# Reshaping a minibinder against CbpM

The target is the chaperone modulatory protein CbpM from Pseudomonadota: MKIELTEVLWIDQYQELSLADLAKLSGLSETELSELVDCDAIVPVNTNSAEWIFDAGCLVMAKTACRLRNDFELDTQGLSVALTLITQIHDLETQLHDLRAQLSGRIF

The starting binder is a 78-residue minibinder: MSEEEKAKELEERLEFFRAARDFLFFFLKYRGKSPSEMSPEEYEEYMRMKRKLISQISRNPSYYSEVFRIMRKLIEAQ

Structure prediction before any mutation:
Amino acid sequence: MKIELTEVLWIDQYQELSLADLAKLSGLSETELSELVDCDAIVPVNTNSAEWIFDAGCLVMAKTACRLRNDFELDTQGLSVALTLITQIHDLETQLHDLRAQLSGRIF
Amino acid sequence: MSEEEKAKELEERLEFFRAARDFLFFFLKYRGKSPSEMSPEEYEEYMRMKRKLISQISRNPSYYSEVFRIMRKLIEAQ
Repeated sequence: MKIELTEVLWIDQYQELSLADLAKLSGLSETELSELVDCDAIVPVNTNSAEWIFDAGCLVMAKTACRLRNDFELDTQGLSVALTLITQIHDLETQLHDLRAQLSGRIF
Repeated sequence: MSEEEKAKELEERLEFFRAARDFLFFFLKYRGKSPSEMSPEEYEEYMRMKRKLISQISRNPSYYSEVFRIMRKLIEAQ
């Protein structure tokens, strides 16, 4: 329960992050983050804005990128490959979770 | 295709990408070391993980060919 309260506050606080906010919170520079956005390793929630807006999922990915850079001394290309694999895994996990929920409801 | 068949296909793809991630992180851990720079224990673990991936590819070549193509770029960039 204590973890759930912290997660709720974290989610509410981090739903509309600027590039500067993302850099400050993740530990990556704005330049590193911009490069990851340009290669689609991190995807902002808006597509037609002059300024990128990021959500909590982007922050999780940026923190993951910071850890990978520190643990493995990766450049931006290496981070892009690693984040692409991580993103694909998360997308498949979400799809599988959603499909299994449908199957459980159908069995009832 | 039934939703149960879709779930099985998604599980197979998920296993495929998790294997790629695990090998990538293991490969990166040892990327900066030559065999002479590894302890005997590090070298044995590296070879064990490499053989495990090759064995998985041999059993399911169609499911793992994409992972191997992606990872080959990183392995050969030394």

The site is a mostly helical stretch of the target, lined with the nonpolar residues V81, L85, I89, L92, L96 and L99. Beside this stripe sit the target's charged E93 and R100, and at one end lie F72 and a short loop. The binder lays helix 1 along the stripe, while helix 3 reaches target V81.

All structures and outcomes here are computed predictions, not measurements. Each design adds substitutions to the template, the best binder so far.

## A7F, L10K, E11P and R18S

In helix 1, A7 touches target L99 and L10 meets target Q95 and L96, while E11 and R18 form salt bridges with target R100 and E93. What happens to affinity when all four change?

Predicted affinity falls sharply, and no reliable pose emerges. Proline tends to break helices, and both bridging charges are gone, but the blame cannot be divided.

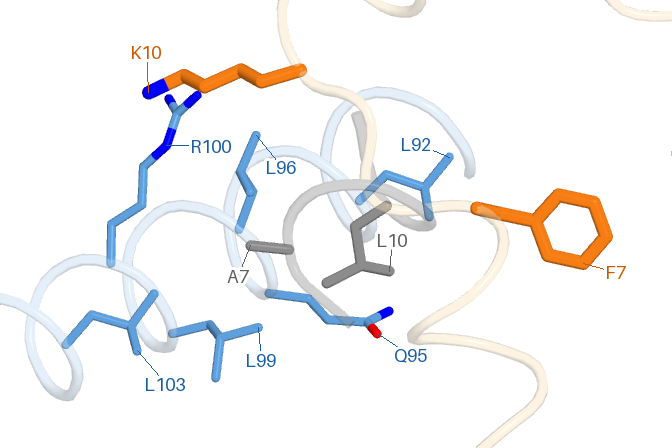
L10K and A7F laid onto the template's pose near target Q95, L96 and L99, with old side chains gray, new ones orange and target residues blue. Each close-up shows one of several predicted models, with close polar atoms joined by dashes; the text goes by what most predictions agree on, which may be fewer bonds.

## A7G, R13F, L24Q and L74A

Binder A7 rests on target L99, R13 on target L92, and L24 on target A82 and L85. In helix 3, L74 meets target V81. What do these substitutions do to the strength of the complex?

They greatly weaken the modelled complex, leaving its arrangement uncertain. Glycine may loosen the helix, while glutamine and alanine offer less nonpolar surface than leucine.

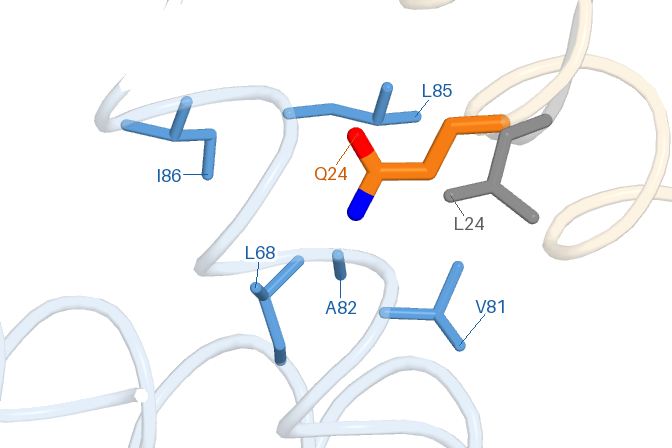
L24Q laid onto the template's pose near target A82 and L85.

## A7L and R31K

Binder A7 touches target L99, whereas R31, late in helix 1, has no consistent partner. What's the verdict on leucine and lysine here?

Indifferent: predicted binding hardly changes, and the template stays. Binder L7 adds target L96, and K31 grazes target F72 and E73. Binder R21 gains target L85 but E3 loses target L99, so small shifts may cancel.

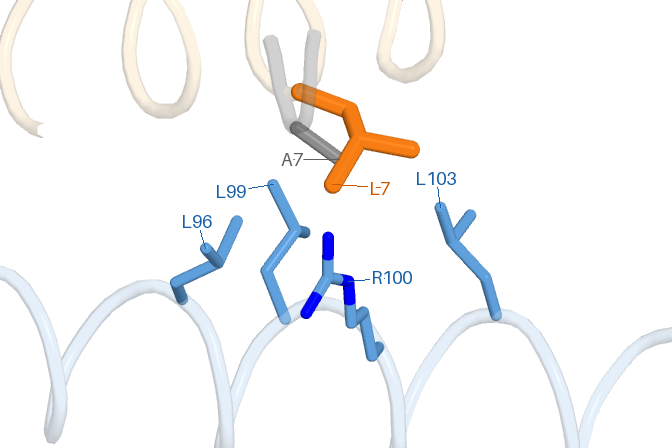
A7L beside target L96 and L99.

## E4D, E11R, R13P and F25L

Binder E4 and E11 pair with target R106 and R100, R13 leans on target L92, and F25 covers target L68 and I86. Does replacing them hurt or help?

It hurts predicted binding badly, and the binder cannot be placed reliably. Likely causes are a proline in mid-helix and an arginine facing the like-charged target R100.

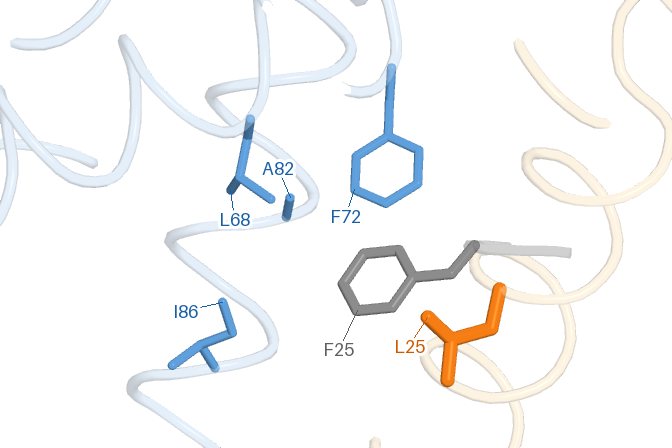
F25L near target L68, F72 and I86.

## E4R, A20L, R21H and F25Y

Binder E4 bridges to target R106. Further along, A20 touches target L85, R21 target I89, and F25 target L68 and I86. How does affinity respond to this set?

Predicted affinity falls. With no dependable pose, the cause is open, though the charge reversal near target R106 or the loss of binder R21's long reach could contribute.

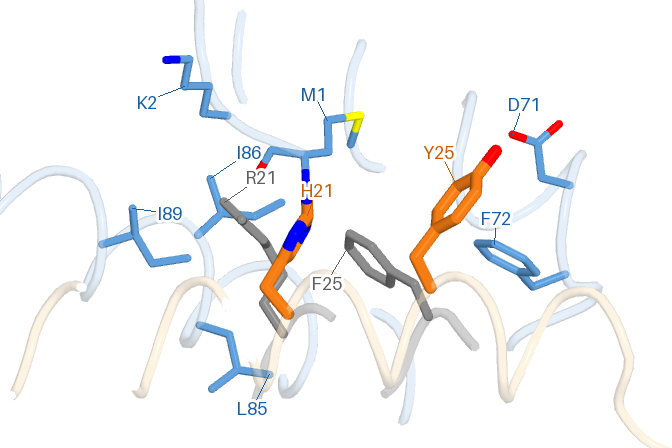
F25Y and R21H with target F72, L85, I86 and I89.

## E3S, F17Y, L24A and F25I

Binder E3 touches target L99 and L103, and F17 nestles among target L85, Q88, I89 and L92. Binder L24 meets target A82 and L85, and F25 target L68 and I86. What do these changes do to the complex?

They strengthen it in the prediction, and this design becomes the template. Binder Y17 keeps the old ring's partners, S3 retains target L103, and A24 only skims target L85. Binder I25 moves to target F72, which K29 also reaches, while R21 gains target I86 and L28 trades target F72 for G78. Smaller side chains at 24 and 25 may let the helix settle differently, though no substitution is tested alone.

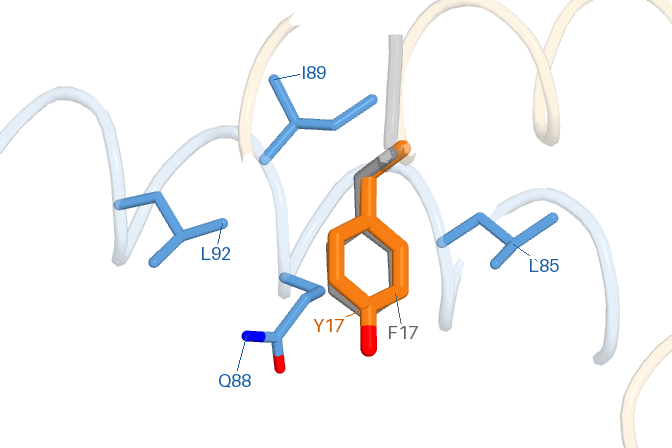
F17Y among target L85, Q88, I89 and L92.

## K6L and A7L

Binder K6 lies against target L99, and A7 now only brushes target L96 and L99. What's the verdict on two leucines?

Indifferent: computed binding is much the same, so neither is kept. Both meet target L99, L7 also meets target L96, and binder S3 gains a hydrogen bond to target R106. Extra packing at this end seems to matter little.

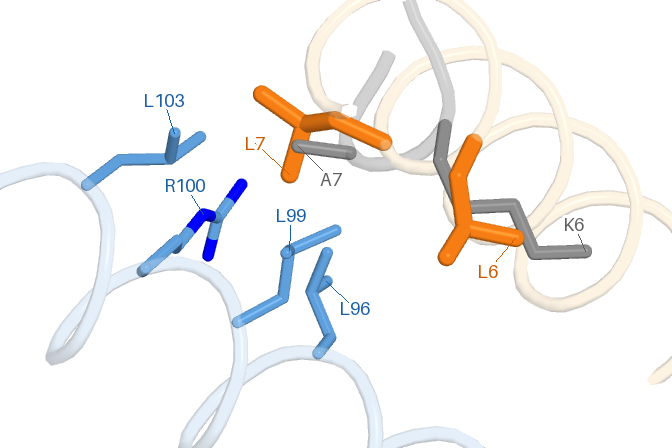
A7L and K6L near target L96, L99 and L103.

## L14I, R18I, L28N and L74V

Binder L14 sits among target I89, L92 and E93, beside R18's salt bridge to that glutamate. Binder L28 and L74 touch target G78 and V81. Do the replacements help or hurt?

They hurt predicted binding severely, and no convincing pose remains. The salt bridge cannot form, and isoleucine and valine, which branch near the backbone, may suit these helices less well.

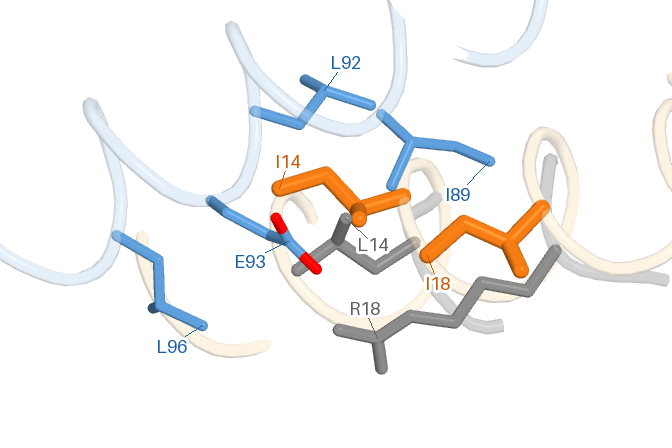
L14I and R18I laid onto the template's pose near target I89, L92 and E93.

## R13Y, L14M, R21K and L28Y

Binder R13 and L14 share target L92, R21 spans target L85, I86 and I89, and L28 meets target G78. What happens to affinity with all four replaced?

Predicted affinity drops steeply, and the binder's position is unresolved. Even methionine for leucine and lysine for arginine change shape, and together with two bulky rings they may spoil the fit.

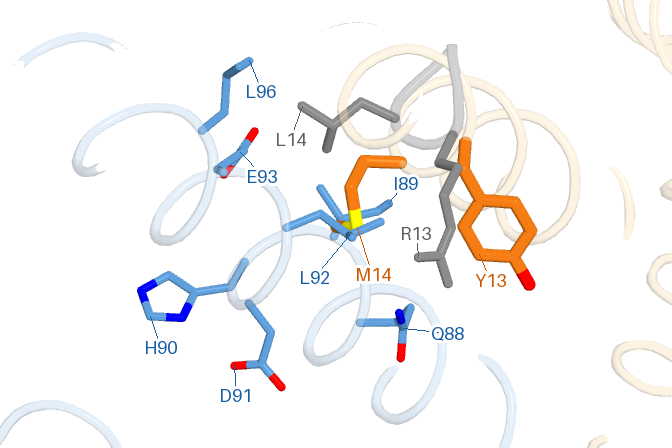
L14M and R13Y laid onto the template's pose near target I89, L92 and E93.

## E4K and L10F

Binder E4 now just grazes target L103, while L10 fits against target Q95 and L96. What does this pair do to the strength of the complex?

The modelled complex is far weaker and has no trustworthy pose. Phenylalanine may crowd the leucine's space, or lysine may be repelled by nearby target arginines.

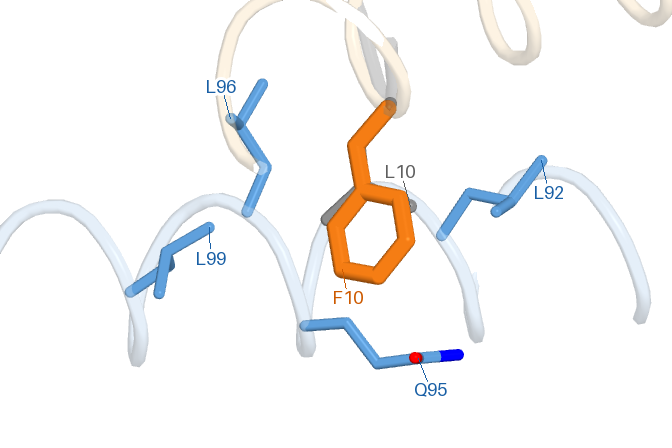
L10F beside target L92, Q95, L96 and L99.

## A7M and L28R

Binder A7 lightly touches target L96 and L99, and L28 rests on target G78. What's the verdict on longer side chains?

Indifferent: predicted binding holds, and so does the template. Binder M7 reaches target L96 and L103, while R28 runs along target L74, Q77 and G78 and forms a salt bridge with D75. The cost of pulling charges out of water may offset the added contacts.

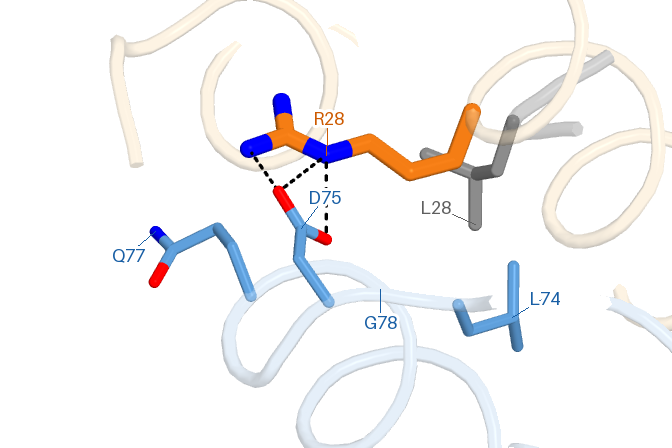
L28R with target L74, D75, Q77 and G78.

## R18Y and A77T

Binder R18 lies across target I89 and pairs with E93. In the binder's tail, A77 touches target Q77. Do tyrosine and threonine hurt or help?

They hurt predicted binding. Binder T77 keeps target Q77 and Y18 keeps target I89, but the salt bridge to E93 becomes a hydrogen bond. Losing that charge pairing is the likelier cause.

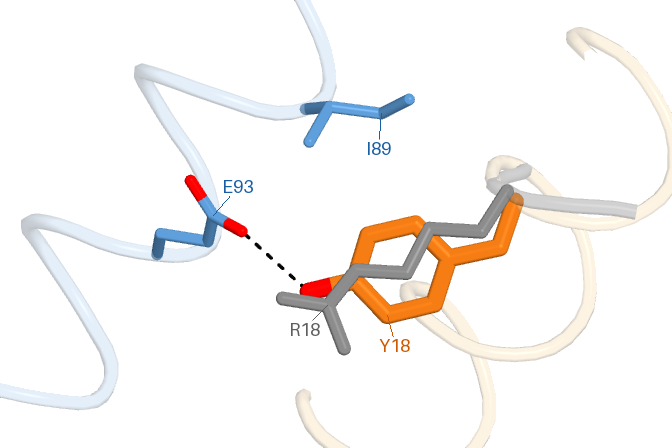
R18Y beside target I89 and E93.

## Y17L and K29L

Binder Y17 sits among target L85, Q88, I89 and L92, and K29 leans on target F72. What happens to affinity when both become leucine?

Predicted affinity falls a long way. Binder L29 still meets target F72, but L17 loses target L85, suggesting that it takes a broad ring to span this patch.

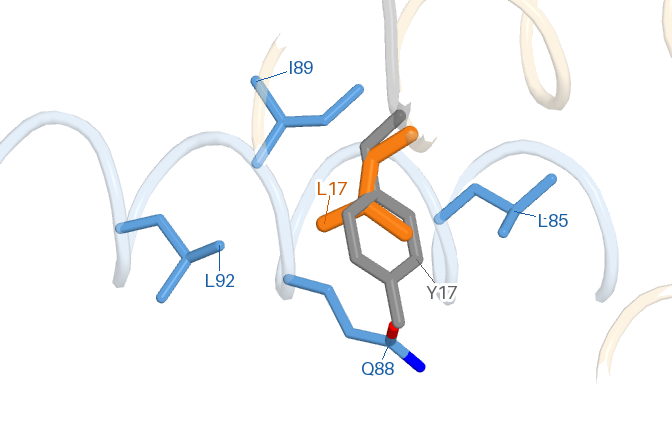
Y17L with target L85, Q88, I89 and L92.

## K29Y and K73R

Binder K29 contacts target F72, while K73 in helix 3 scarcely reaches target V81. What does replacing these lysines do to the complex?

It strengthens the modelled complex, and both substitutions join the template. Binder Y29 covers target F72 and E73, while R73 presses on target V81 and hydrogen-bonds to S80. The ring's breadth and arginine's reach could each contribute.

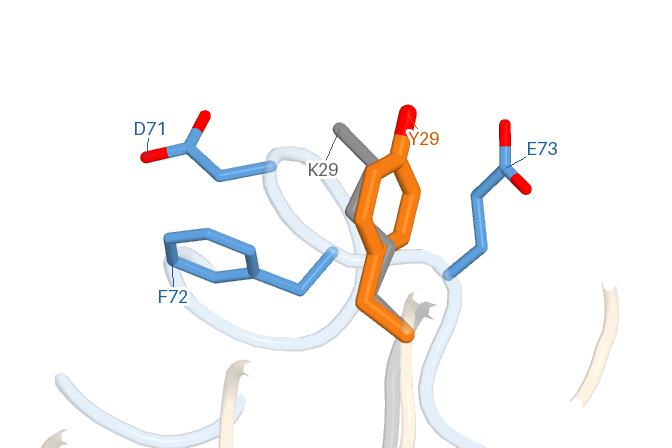
K29Y near target D71, F72 and E73.

## A20R and I70V

Binder A20 brushes target L85 from helix 1, and I70 now packs against it from helix 3. What's the verdict on arginine and valine?

Unfavorable: predicted binding is much weaker, with no clear pose. A charge beside this nonpolar residue may be costly, and the shorter valine may leave a gap.

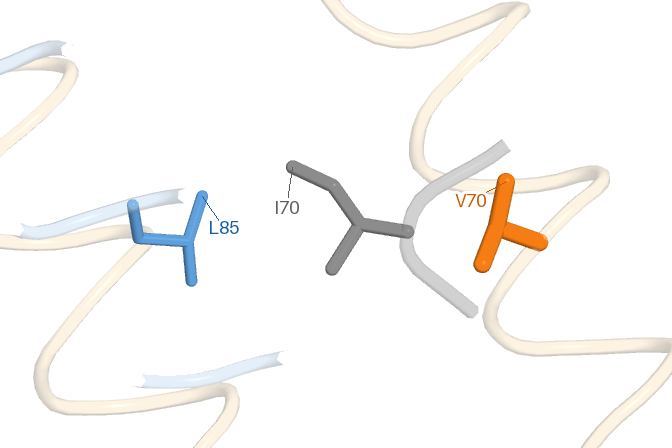
I70V laid onto the template's pose beside target L85.

## R18N and R73F

Binder R18 engages target I89 and E93, and R73 engages target S80 and V81. Does exchanging these arginines help or hurt?

It hurts predicted binding greatly. The salt bridge and hydrogen bond disappear, and binder N18 and F73 only skim target I89 and V81. Each arginine probably does two jobs, packing with its stem and bonding with its tip.

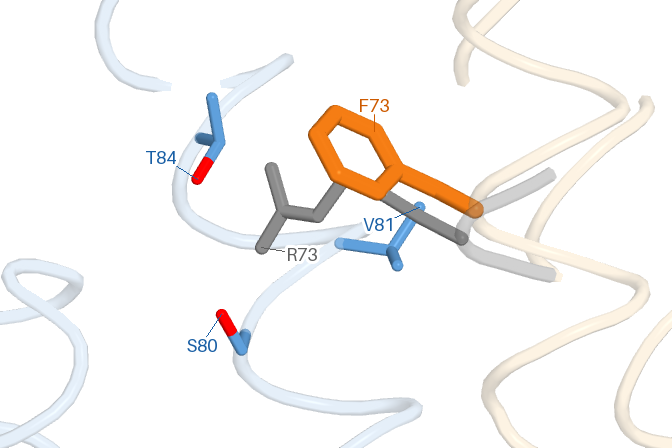
R73F near target S80, V81 and T84.

## R13K and A20L

Binder R13 rests on target L92, and A20 makes only glancing contact with target L85. What happens to affinity with lysine and leucine?

Predicted affinity rises, and this design becomes the template. Binder K13 keeps target L92, and L20 now packs against target L85. Binder I25 also gains target A82, and K33 forms a salt bridge with target E73.

Leucine plausibly fills spare room, although its effect is not isolated. A20L also appeared in an earlier losing design, a reminder that a group's result does not judge each member.

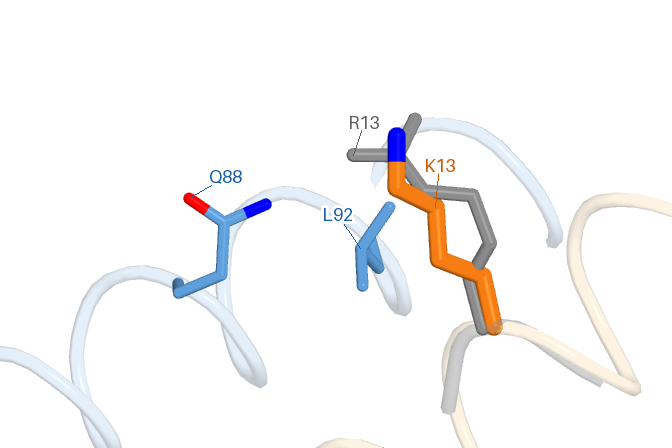
R13K beside target Q88 and L92.

## K6E and A77V

Binder K6 touches target L99, and A77 touches target Q77. What do these substitutions do to the strength of the complex?

Nothing notable in the prediction, so the template stands. Binder E6 keeps target L99 despite its reversed charge, and V77 adds target G78. Both edges of the interface appear tolerant of these changes.

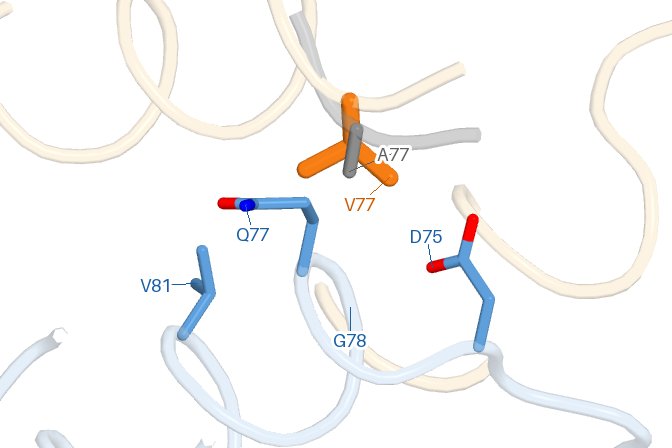
A77V near target Q77 and G78.

## The resulting binder

The best design carries E3S, R13K, F17Y, A20L, L24A, F25I, K29Y and K73R. Its predicted binding is far better than the starting design's, and its interface is modelled with confidence.

Its sequence is: MSSEEKAKELEEKLEFYRALRDFAIFFLYYRGKSPSEMSPEEYEEYMRMKRKLISQISRNPSYYSEVFRIMRRLIEAQ

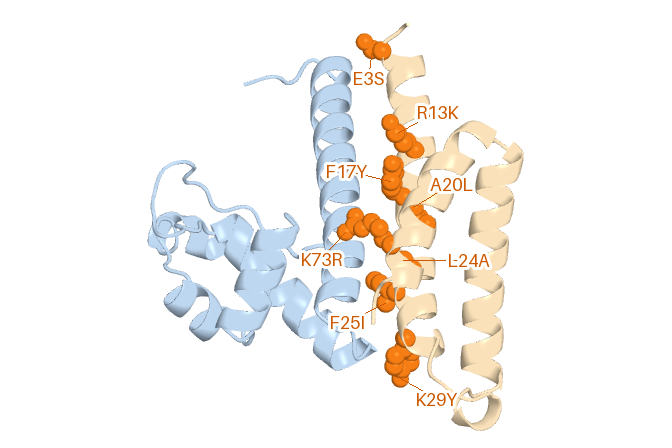
The whole final complex, with the target pale blue, the binder pale orange and side chains that differ from the start as orange spheres.

## What CbpM wants from a binder

The predictions favor a continuous helix with a nonpolar face matched to the target's stripe. On the binder, that means leucines at 10 and 14, an aromatic ring at 17, R21 stretched over target I86 and I89, and L20 and I70 against target L85. Near target F72, they favor binder I25 and Y29, with a small residue at 24. Most of these preferences are inferred from grouped substitutions.

They also favor charged side chains along the stripe's border: binder E11 opposite target R100, R18 opposite target E93, and R73 reaching target S80. Every design that replaces binder R18 fares worse.

Extra contacts from binder positions 7, 28 and 77 bring no clear predicted gain. The predictions argue against proline or glycine in helix 1, lost or reversed charges at 11 and 18, a bulky ring at 10, leucine at 17 and a charge at 20.